# Substitutions in a nanobody against a Microbacteriaceae helix-turn-helix protein

The target was a helix-turn-helix protein from Microbacteriaceae, or possibly one domain of it.

Target sequence: MPRTERALPVDGAPDPWPDVPSEDRLTEIARQFVLRLRDEIGDRSVRSVAAEAGLNHMTVLNVLAGRAWPDLATIGRLELALNADLYTSHSVRDN

Starting nanobody, numbered sequentially along the chain: QVQLVESGGGLVQAGGSLRLSCAASGRTSDLYEMGWFRRAPGKEREFVATIEVYSTSTFYTDSVKGRFTISRDHAKNTVSLQMNSLRPEDTAVYYCAAQDITSDDDDFSGADYWGQGTRVTVSA

The predicted pose of the binder on its target:
């Protein structure tokens, strides 16, 4: 049985990515990650941050552009390189 | 597809200022770098300035450092070039350019999208 292709983060949010909130909660997790990543990169080049994290430049660009879901290793490498908490969950618990 | 439209060109005296603007429309979510090139009469097109879409990193050719400032308004998908202390040698057609993450050609010497250009003339 062929697997259904997973929707990309950019496809789950209104234009322009990543500036407009999505009503899809999973997409919002990715969008918030991208916003924090962009803010922590700051005035450094994406290429230099990727190199410091041990990642290909395009890997980081695809995450930023919402064309990939980052795996845990990618998240960890970026957080260590930037010395920052990028994957910071909002509360997902029903209270 | 992305379309780039420049505005803000014109005639200015040496020492004056101009602000160029470039509006991007279409599928802009795949752009990761935008910038400006210029072509002076009788010369080849040359790089002027670039800004990354997903950071605030900028880079300028040496002849414009300290005089030109590139900036981007991500909410409006626009990039601007503030040109101060203009000199006659800044006279050129200025082109907006953008690089697409999905392009097969990631060679920085060429951009995936180009505007039609806006003319800047700096009189002595």
């Amino acid at each position: 049985m062929p697997r259904t292709e997973r929707a990309l983060p950019v496809d789950g949010a209104p234009d322009p990515w990543p500036d407009v909130p999505s009503e899809d909660r999973l997409t919002e997790i990715a969008r918030q990650f991208v916003l924090r990543l962009r803010d922590e990169i700051g005035d450094r080049s994406v290429r230099s941050v990727a190199a410091e994290a041990g990642l290909n430049h395009m890997t980081v660009l695809n995450v930023l552009a919402g064309r990939a879901w980052p795996d845990l290793a990618t998240i960890g490498r970026l957080e260590l390189a930037l010395n920052a908490d990028l994957y910071t969950s909002h509360s997902v618990r029903d209270n | 597809q992305v379309q780039l439209v420049e505005s803000g060109g014109g005639l200015v005296q040496a020492g004056g200022s101009l602000r160029l603007s470039c509006a991007a429309s279409g599928r802009t979510s795949d752009l990761y770098e935008m910038g400006w090139f210029r072509r002076a009469p009788g010369k080849e097109r040359e790089f002027v300035a670039t800004i990354e879409v997903y950071s605030t990193s900028t880079f300028y050719t040496d002849s414009v450092k300290g005089r030109f400032t590139i900036s981007r308004d991500h909410a409006k998908n626009t990039v601007s070039l503030q040109m101060n202390s203009l000199r006659p040698e800044d006279t050129a057609v200025y082109y907006c350019a953008a690089q697409d993450i999905t392009s097969d050609d990631d060679d920085f010497s060429g951009a995936d999208y180009w505007g039609q250009g806006t003319r800047v003339t700096v009189s002595a």

All structures here were computed models, and the binding outcomes drawn from them were predictions, not measurements.

## Thr56 to Asn, Ser57 to Asn and Ile101 to Gln

Changing the nanobody's Thr56 and Ser57 to Asn and Ile101 to Gln was predicted to be strongly deleterious relative to the starting design, which remained the baseline. In CDR2, Thr56 had hydrogen-bonded to the backbone of target Gly42 and Asp43, and Ser57 had rested against target Ser45. In CDR3, Ile101 had lain against Met58, Leu61 and Asn62 of a target helix. The mutant could not be placed reliably on the target, and no single substitution could be blamed.

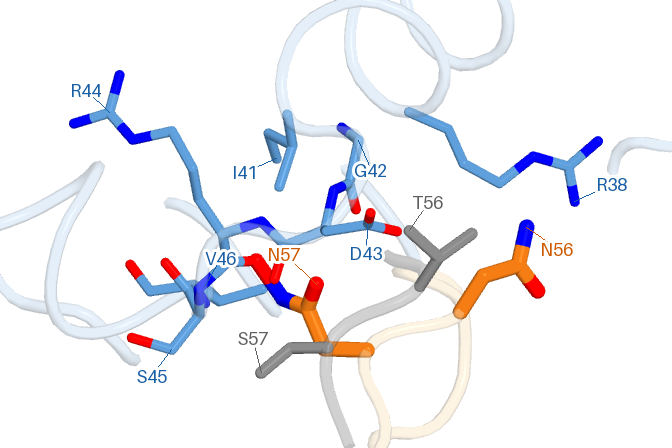
Thr56 to Asn and Ser57 to Asn near target Gly42, Asp43 and Ser45, with old side chains gray, new ones orange and target residues blue. Throughout, dashed lines are the polar contacts of just the one model drawn; the text goes by what most predictions agree on, which may be fewer bonds.

## Phe59 to Leu and Asp106 to Gln

Predicted affinity rose with Phe59 to Leu and Asp106 to Gln, and this mutant became the baseline. Neither position 59 in CDR2 nor position 106 in CDR3 made lasting contact with the target before or after, so the contacts did not explain the gain. Altered loop shape or the removal of a negative charge may have contributed.

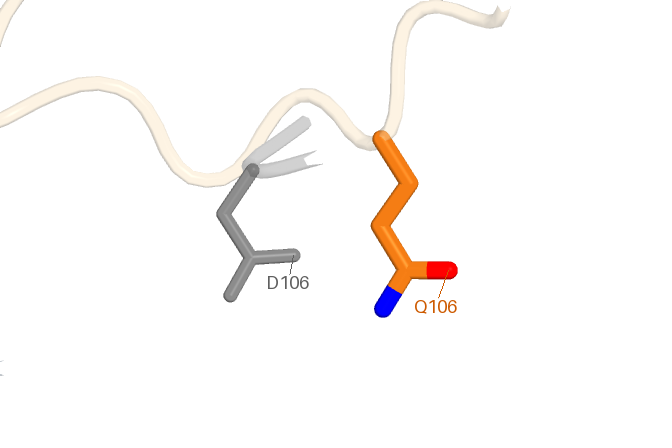
Asp106 to Gln, with the old binder laid onto the new pose and no target residue close enough to draw.

## Ser57 to Ala, Ile101 to Val and Asp104 to Glu

The combination of Ser57 to Ala, Ile101 to Val and Asp104 to Glu was predicted to be deleterious and was not kept. Ala57 still met target Ser45, and CDR3 position 104 had no stable partner as either residue. Val101, however, only grazed target Met58, Leu61, Asn62, Ala65 and Arg67. Valine is one carbon smaller than isoleucine, so a looser fit against the helix was the likeliest cause.

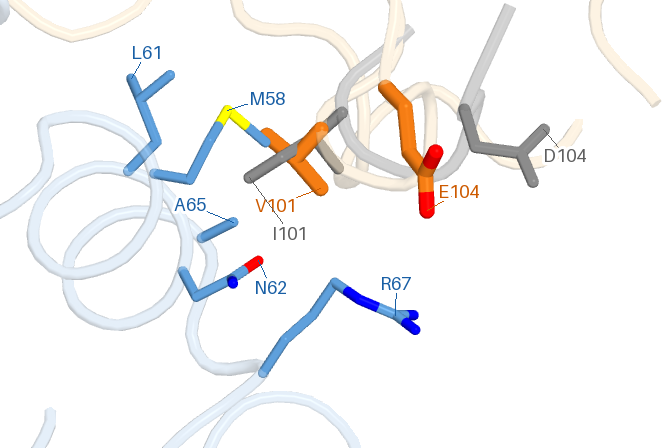
Ile101 to Val and Asp104 to Glu, with target Met58, Leu61, Asn62, Ala65 and Arg67.

## Tyr54 to Phe, Ser57 to Ala and Gln99 to Met

Together, Tyr54 to Phe, Ser57 to Ala and Gln99 to Met were predicted to be neutral, leaving the baseline unchanged. Tyr54 in CDR2 had leaned on target Leu64 and Ala65. Phe54 kept the aromatic ring and those hydrophobic contacts, and also reached target Leu61. Ala57 stayed against target Ser45, while CDR3 position 99 remained unengaged. Elsewhere, framework His74 gained a hydrogen bond to target Asp19, and CDR1 Asp30 lost its close packing with target Arg67, changes that may have offset each other.

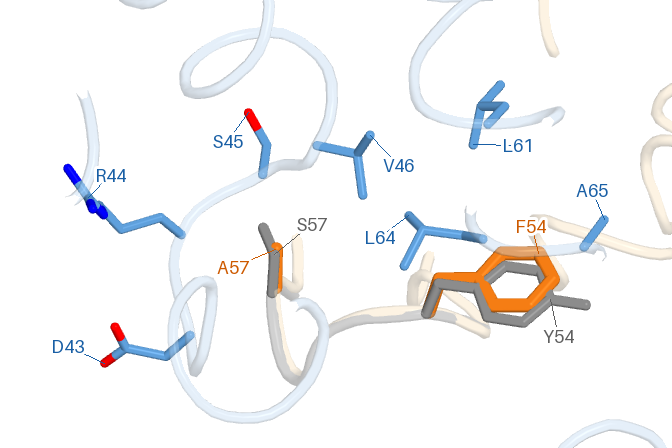
Tyr54 to Phe and Ser57 to Ala, with target Ser45, Leu61, Leu64 and Ala65.

## Thr56 to Glu and Ile101 to Met

Predicted affinity fell sharply with Thr56 to Glu and Ile101 to Met, and the baseline stood. No dependable model of the complex emerged. Glutamate brought a negative charge to a position that had touched target Asp43, while methionine replaced a compact, branched side chain on the target helix with a flexible one. Either could have disturbed the fit.

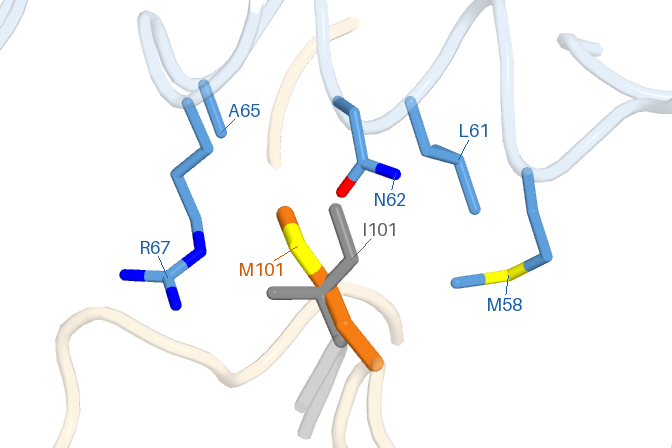
Ile101 to Met beside target Met58, Leu61 and Asn62.

## Thr56 to Glu

On its own, Thr56 to Glu was also predicted to be strongly deleterious and was dropped. The binding geometry was again uncertain, so this substitution was enough to account for the preceding result. Thr56 had sat tightly against target Gly42 and Asp43, with its own backbone hydrogen-bonded to that of Gly42. A longer, acidic side chain probably fitted this loop poorly and may have been repelled by the aspartate.

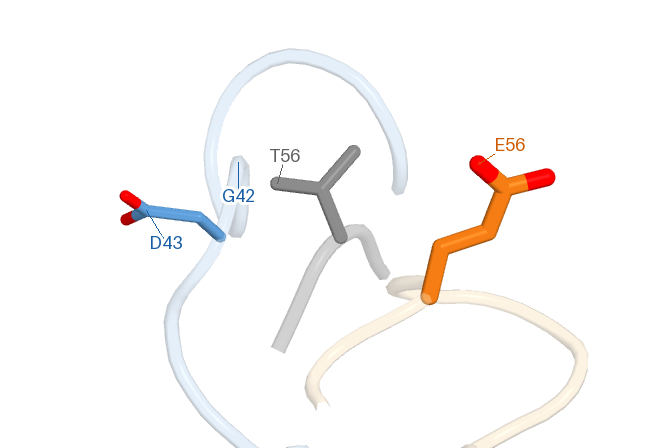
Thr56 to Glu beside target Gly42 and Asp43.

## Tyr54 to Phe and Ile101 to Val

Pairing Tyr54 to Phe with Ile101 to Val caused a large fall in predicted affinity, and neither was retained. Both trimmed side chains that had rested on the target helix running from Met58 to Ala65, and the mutant had no trustworthy bound orientation. Because Phe54 had appeared in a neutral mutant and Val101 in a deleterious one, suspicion fell more on the valine.

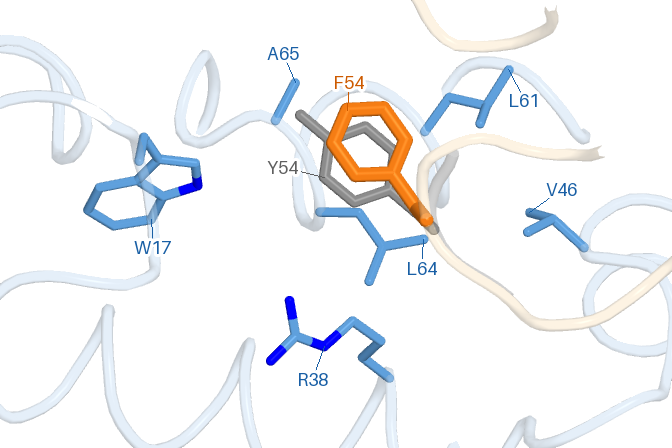
Tyr54 to Phe, with the mutant laid onto the earlier design's pose, near target Leu61, Leu64 and Ala65.

## Ser57 to Ala and Ile101 to Val

Ser57 to Ala with Ile101 to Val was predicted to be highly deleterious, so the baseline held. The modeled complex was too uncertain for new contacts to be read. Ala57 had preserved the contact with target Ser45 in earlier models, whereas Val101 had loosened the contact with the target helix, which again pointed toward position 101.

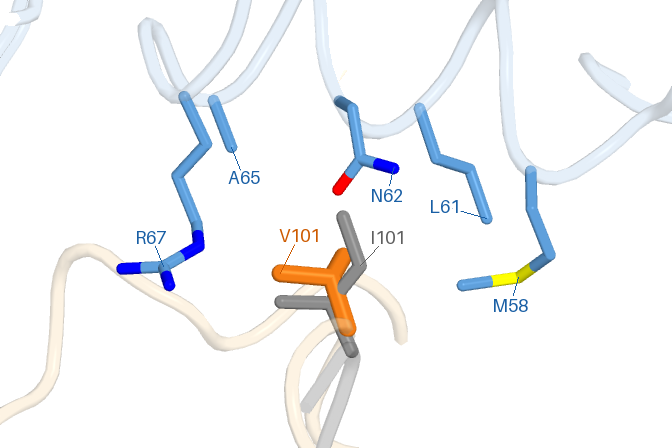
Ile101 to Val near target Met58, Leu61 and Asn62.

## Ile101 to Val

With Ile101 to Val alone, predicted affinity fell far below the baseline, and the mutant was discarded. Removing one carbon was enough to leave the nanobody without a reliable placement. Isoleucine's extra reach toward target Met58, Leu61 and Asn62 therefore seemed to matter, beyond simply being hydrophobic. The contacts did not explain why the loss had been milder when Ala57 and Glu104 both accompanied the valine.

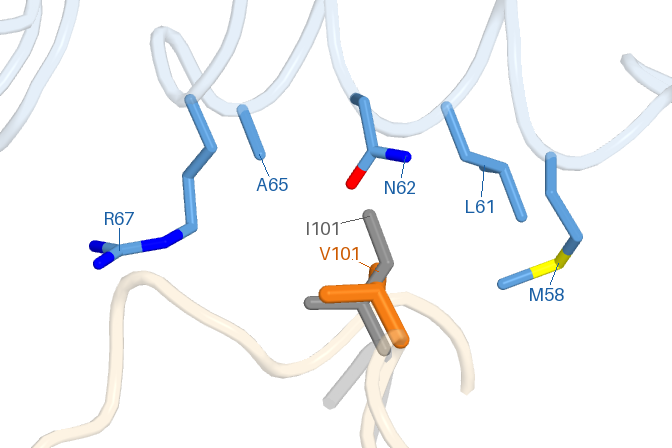
Ile101 to Val, with target Met58, Leu61, Asn62, Ala65 and Arg67.

## Asp104 to Glu

Asp104 to Glu was predicted to be neutral and was not carried forward. Neither residue held a persistent contact with the target. Lengthening the side chain while keeping its charge apparently mattered little at this CDR3 position.

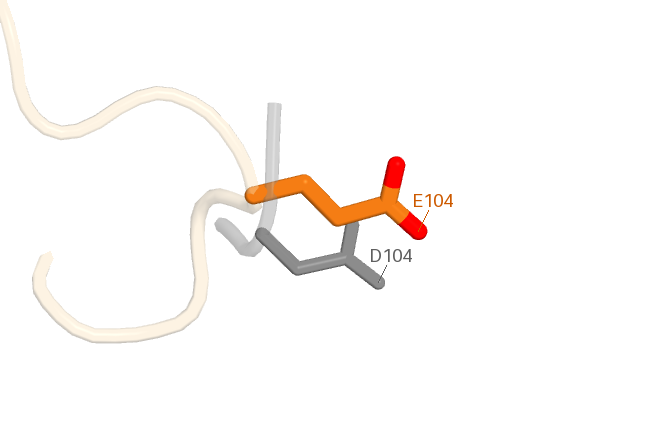
Asp104 to Glu, with no target residue near enough to be drawn.

## Glu33 to Gln, Ser57 to Ala and Gln99 to Met

The mutant carrying Glu33 to Gln, Ser57 to Ala and Gln99 to Met was predicted to be beneficial, and all three entered the baseline. Ala57 sat against target Ser45 as serine had, suggesting that the hydroxyl was dispensable. Positions 33 in CDR1 and 99 in CDR3 had no regular target partner before or after, so the contacts offered no explanation. Like Asp106 to Gln, Glu33 to Gln removed a negative charge, but its contribution was not isolated.

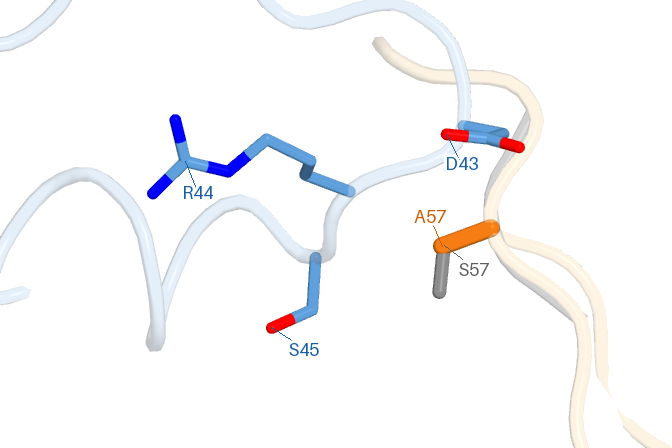
Ser57 to Ala beside target Asp43, Arg44 and Ser45.

## Gly110 to Asn

Gly110 to Asn raised predicted affinity and was added to the baseline. Neither residue at this CDR3 position engaged the target steadily, but the nanobody's Gln106 now hydrogen-bonded to target Arg47 and lay against target Met58. Glycine allows unusual backbone freedom, so replacing it may have favored a loop shape that brought Gln106 to the target.

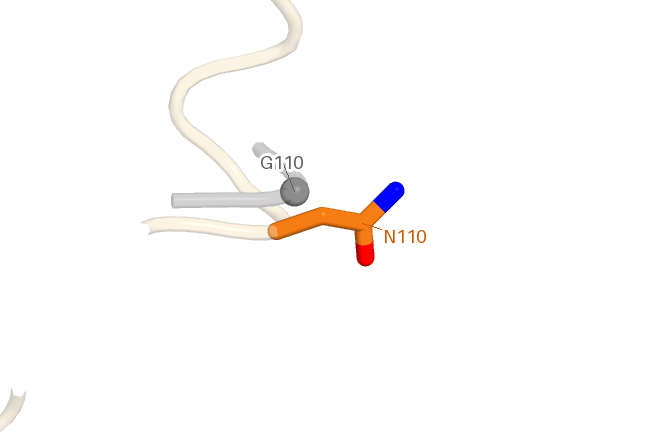
Gly110 to Asn, with no target residue close enough to show.

## Arg27 to Asn and Tyr54 to Val

Arg27 to Asn with Tyr54 to Val was predicted to be strongly deleterious against the updated baseline and was not adopted. No convincing bound arrangement was found. Arg27 in CDR1 had formed a salt bridge with target Asp11, although it also lay near the like charge of target Arg67. Asparagine could not keep that bridge, and valine offered much less surface than tyrosine to target Leu64 and Ala65. The two effects could not be separated.

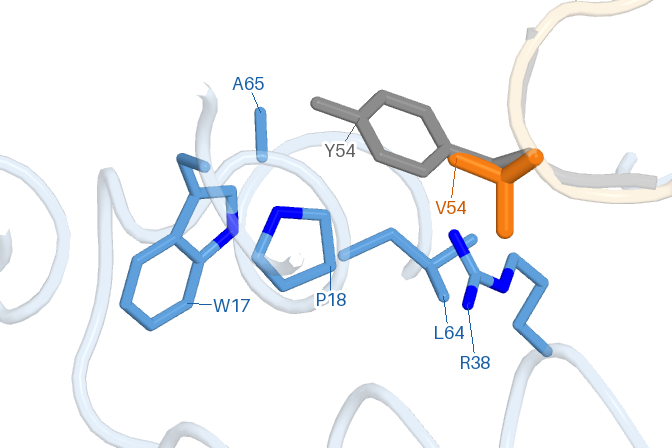
Tyr54 to Val, with the mutant laid onto the earlier design's pose, near target Trp17, Leu64 and Ala65.

## Tyr54 to Ile

Predicted affinity fell steeply with Tyr54 to Ile alone, leaving the baseline in place. The mutant's position on the target was unresolved. Isoleucine is hydrophobic but branches close to the backbone, and it probably could not reproduce the broad, flat surface that tyrosine had presented to target Leu64 and Ala65.

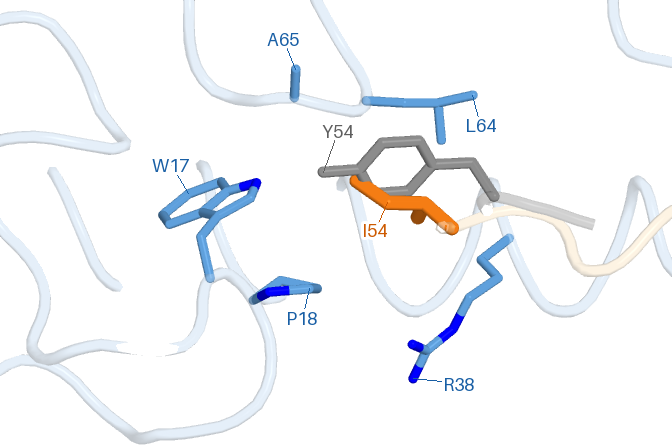
Tyr54 to Ile among target Trp17, Pro18, Arg38, Leu64 and Ala65.

## Tyr54 to Leu

Tyr54 to Leu was likewise predicted to be highly deleterious and was set aside. Here the contacts could be read: Leu54 still touched target Leu64 and Ala65, and nanobody Glu52 gained contact with target Val46. However, nanobody His74 lost its hydrogen bond to the backbone of target Trp17 and its contact with target Asp19. Nanobody Gln106 also lost its hydrogen bond to target Arg47. The aromatic ring may thus have helped set an orientation that let other parts of the interface meet.

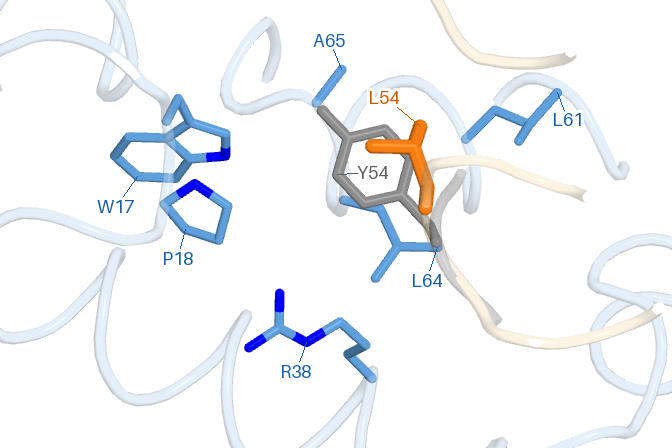
Tyr54 to Leu, with target Trp17, Leu61, Leu64 and Ala65.

## Ser29 to Val and Tyr54 to Phe

For Ser29 to Val with Tyr54 to Phe, predicted affinity fell a long way, and the baseline was retained. The complex could not be modeled with confidence. Ser29 in CDR1 had only brushed target Val10 and Ala65, where a bulkier valine may have caused crowding. Phe54 had been tolerated in one earlier combination, but it was never tested alone, so a cost from losing the tyrosine hydroxyl remained possible.

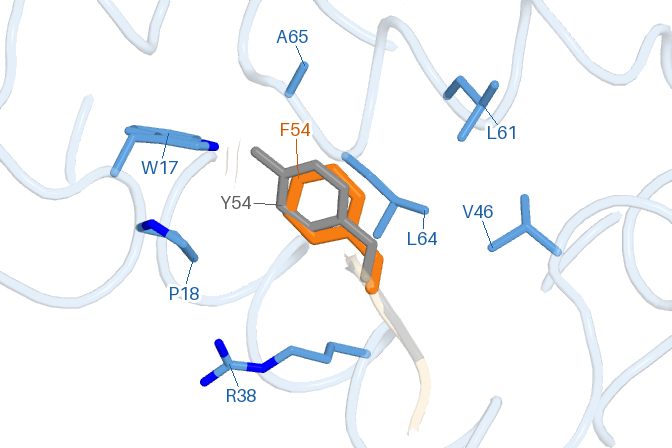
Tyr54 to Phe near target Val46, Leu61, Leu64 and Ala65.

## Thr56 to Gly and Ile101 to Val

Combining Thr56 to Gly with Ile101 to Val was predicted to be severely deleterious, and the pair was dropped. No clear binding mode remained. Glycine removed the side chain beside target Gly42 and Asp43, while valine shortened the one that, in this baseline, met target Leu61 and Asn62. Since Val101 alone had been very costly earlier, the result said little about glycine.

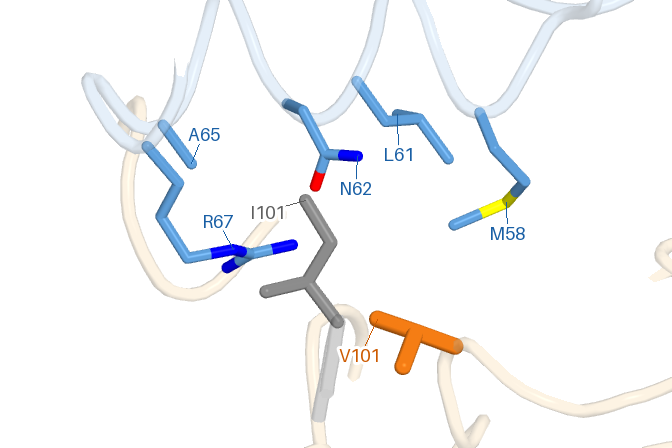
Ile101 to Val alongside target Met58, Leu61 and Asn62.

## Arg27 to Ser and Tyr54 to Asp

Arg27 to Ser and Tyr54 to Asp together lowered predicted affinity greatly and were not kept. The model gave no dependable placement. Serine lacked the charge for a salt bridge with target Asp11, and aspartate put a short, charged group where a ring had covered hydrophobic target Leu64 and Ala65. Both were plausible causes.

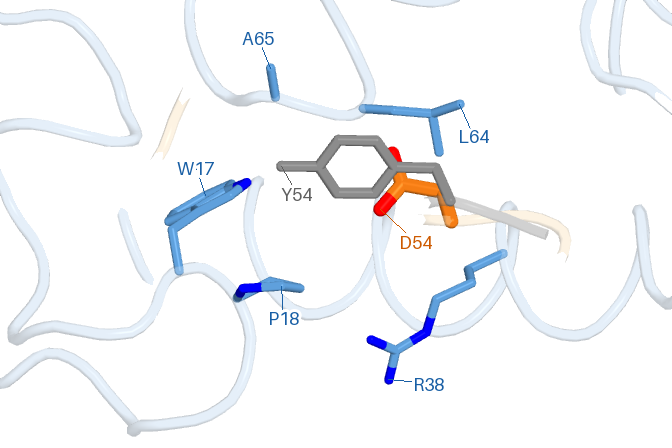
Tyr54 to Asp, with the mutant laid onto the earlier design's pose, near target Arg38, Leu64 and Ala65.

## Tyr54 to Leu, Thr56 to Arg and Gln106 to Glu

The mutant with Tyr54 to Leu, Thr56 to Arg and Gln106 to Glu was predicted to be strongly deleterious, and the baseline stayed. Glu106 formed a salt bridge with target Arg47 and kept contact with target Met58. Leu54 lay against target Leu61, Leu64 and Ala65, and nanobody Glu52 gained contact with target Val46. However, Arg56 only skimmed target Arg38, Gly42 and Asp43, without threonine's hydrogen bonds, and nanobody His74 again lost its contacts with target Trp17 and Asp19. Leu54 alone had caused a large fall, so the value of the new salt bridge could not be judged.

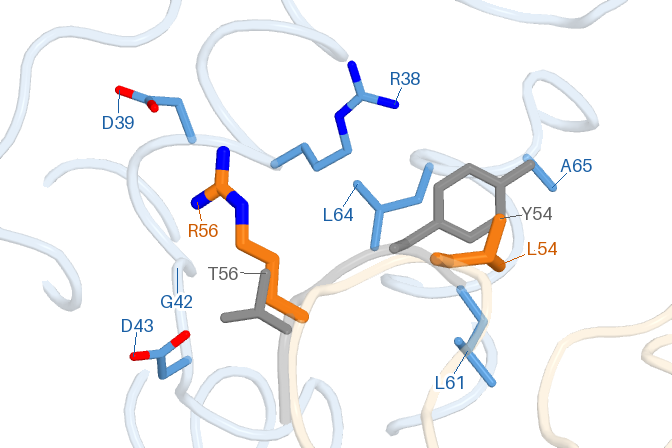
Tyr54 to Leu and Thr56 to Arg, with target Arg38, Gly42, Asp43, Leu61, Leu64 and Ala65.

## The final design

The best design overall was the baseline reached with Gly110 to Asn. It also carried Glu33 to Gln, Ser57 to Ala, Phe59 to Leu, Gln99 to Met and Asp106 to Gln. Its predicted affinity was far above that of the starting nanobody, and its interface was modeled with confidence.

Final sequence: QVQLVESGGGLVQAGGSLRLSCAASGRTSDLYQMGWFRRAPGKEREFVATIEVYSTATLYTDSVKGRFTISRDHAKNTVSLQMNSLRPEDTAVYYCAAMDITSDDQDFSNADYWGQGTRVTVSA

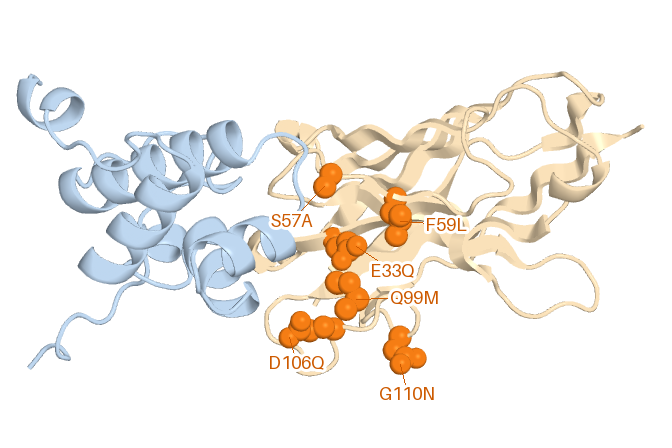
The whole final complex, with the target pale blue, the nanobody pale orange and side chains that differ from the start as orange spheres.

## What the predictions favored

The predictions favored preserving the nanobody's Tyr54, Thr56 and Ile101. Position 54 appeared to need an aromatic ring against target Leu64 and Ala65, with tyrosine the safest choice. Position 56 suited a small, polar threonine bonded to the target backbone at Gly42 and Asp43. Position 101 suited the full reach of isoleucine against target Leu61 and Asn62. Small serine or alanine both fitted position 57, beside target Ser45.

Around these, nanobody Arg27 and Asp30 formed salt bridges with target Asp11 and Arg67, respectively, and Tyr32 rested on target Leu61. Nanobody Glu52, Ser55 and His74 hydrogen-bonded to the target backbone at Val46, Arg44 and Trp17. None of these nanobody residues was substituted alone, so their importance was inferred from the models.

The predicted gains came from mutants that mostly changed positions outside the existing contacts. Two included a change from an acidic residue to glutamine, though only Gly110 to Asn was isolated as beneficial, apparently by helping Gln106 reach target Arg47 and Met58. The predictions thus favored adjusting the surrounding loops while avoiding aliphatic residues at 54, glutamate and probably other long, charged residues at 56, and even the small trim to valine at 101.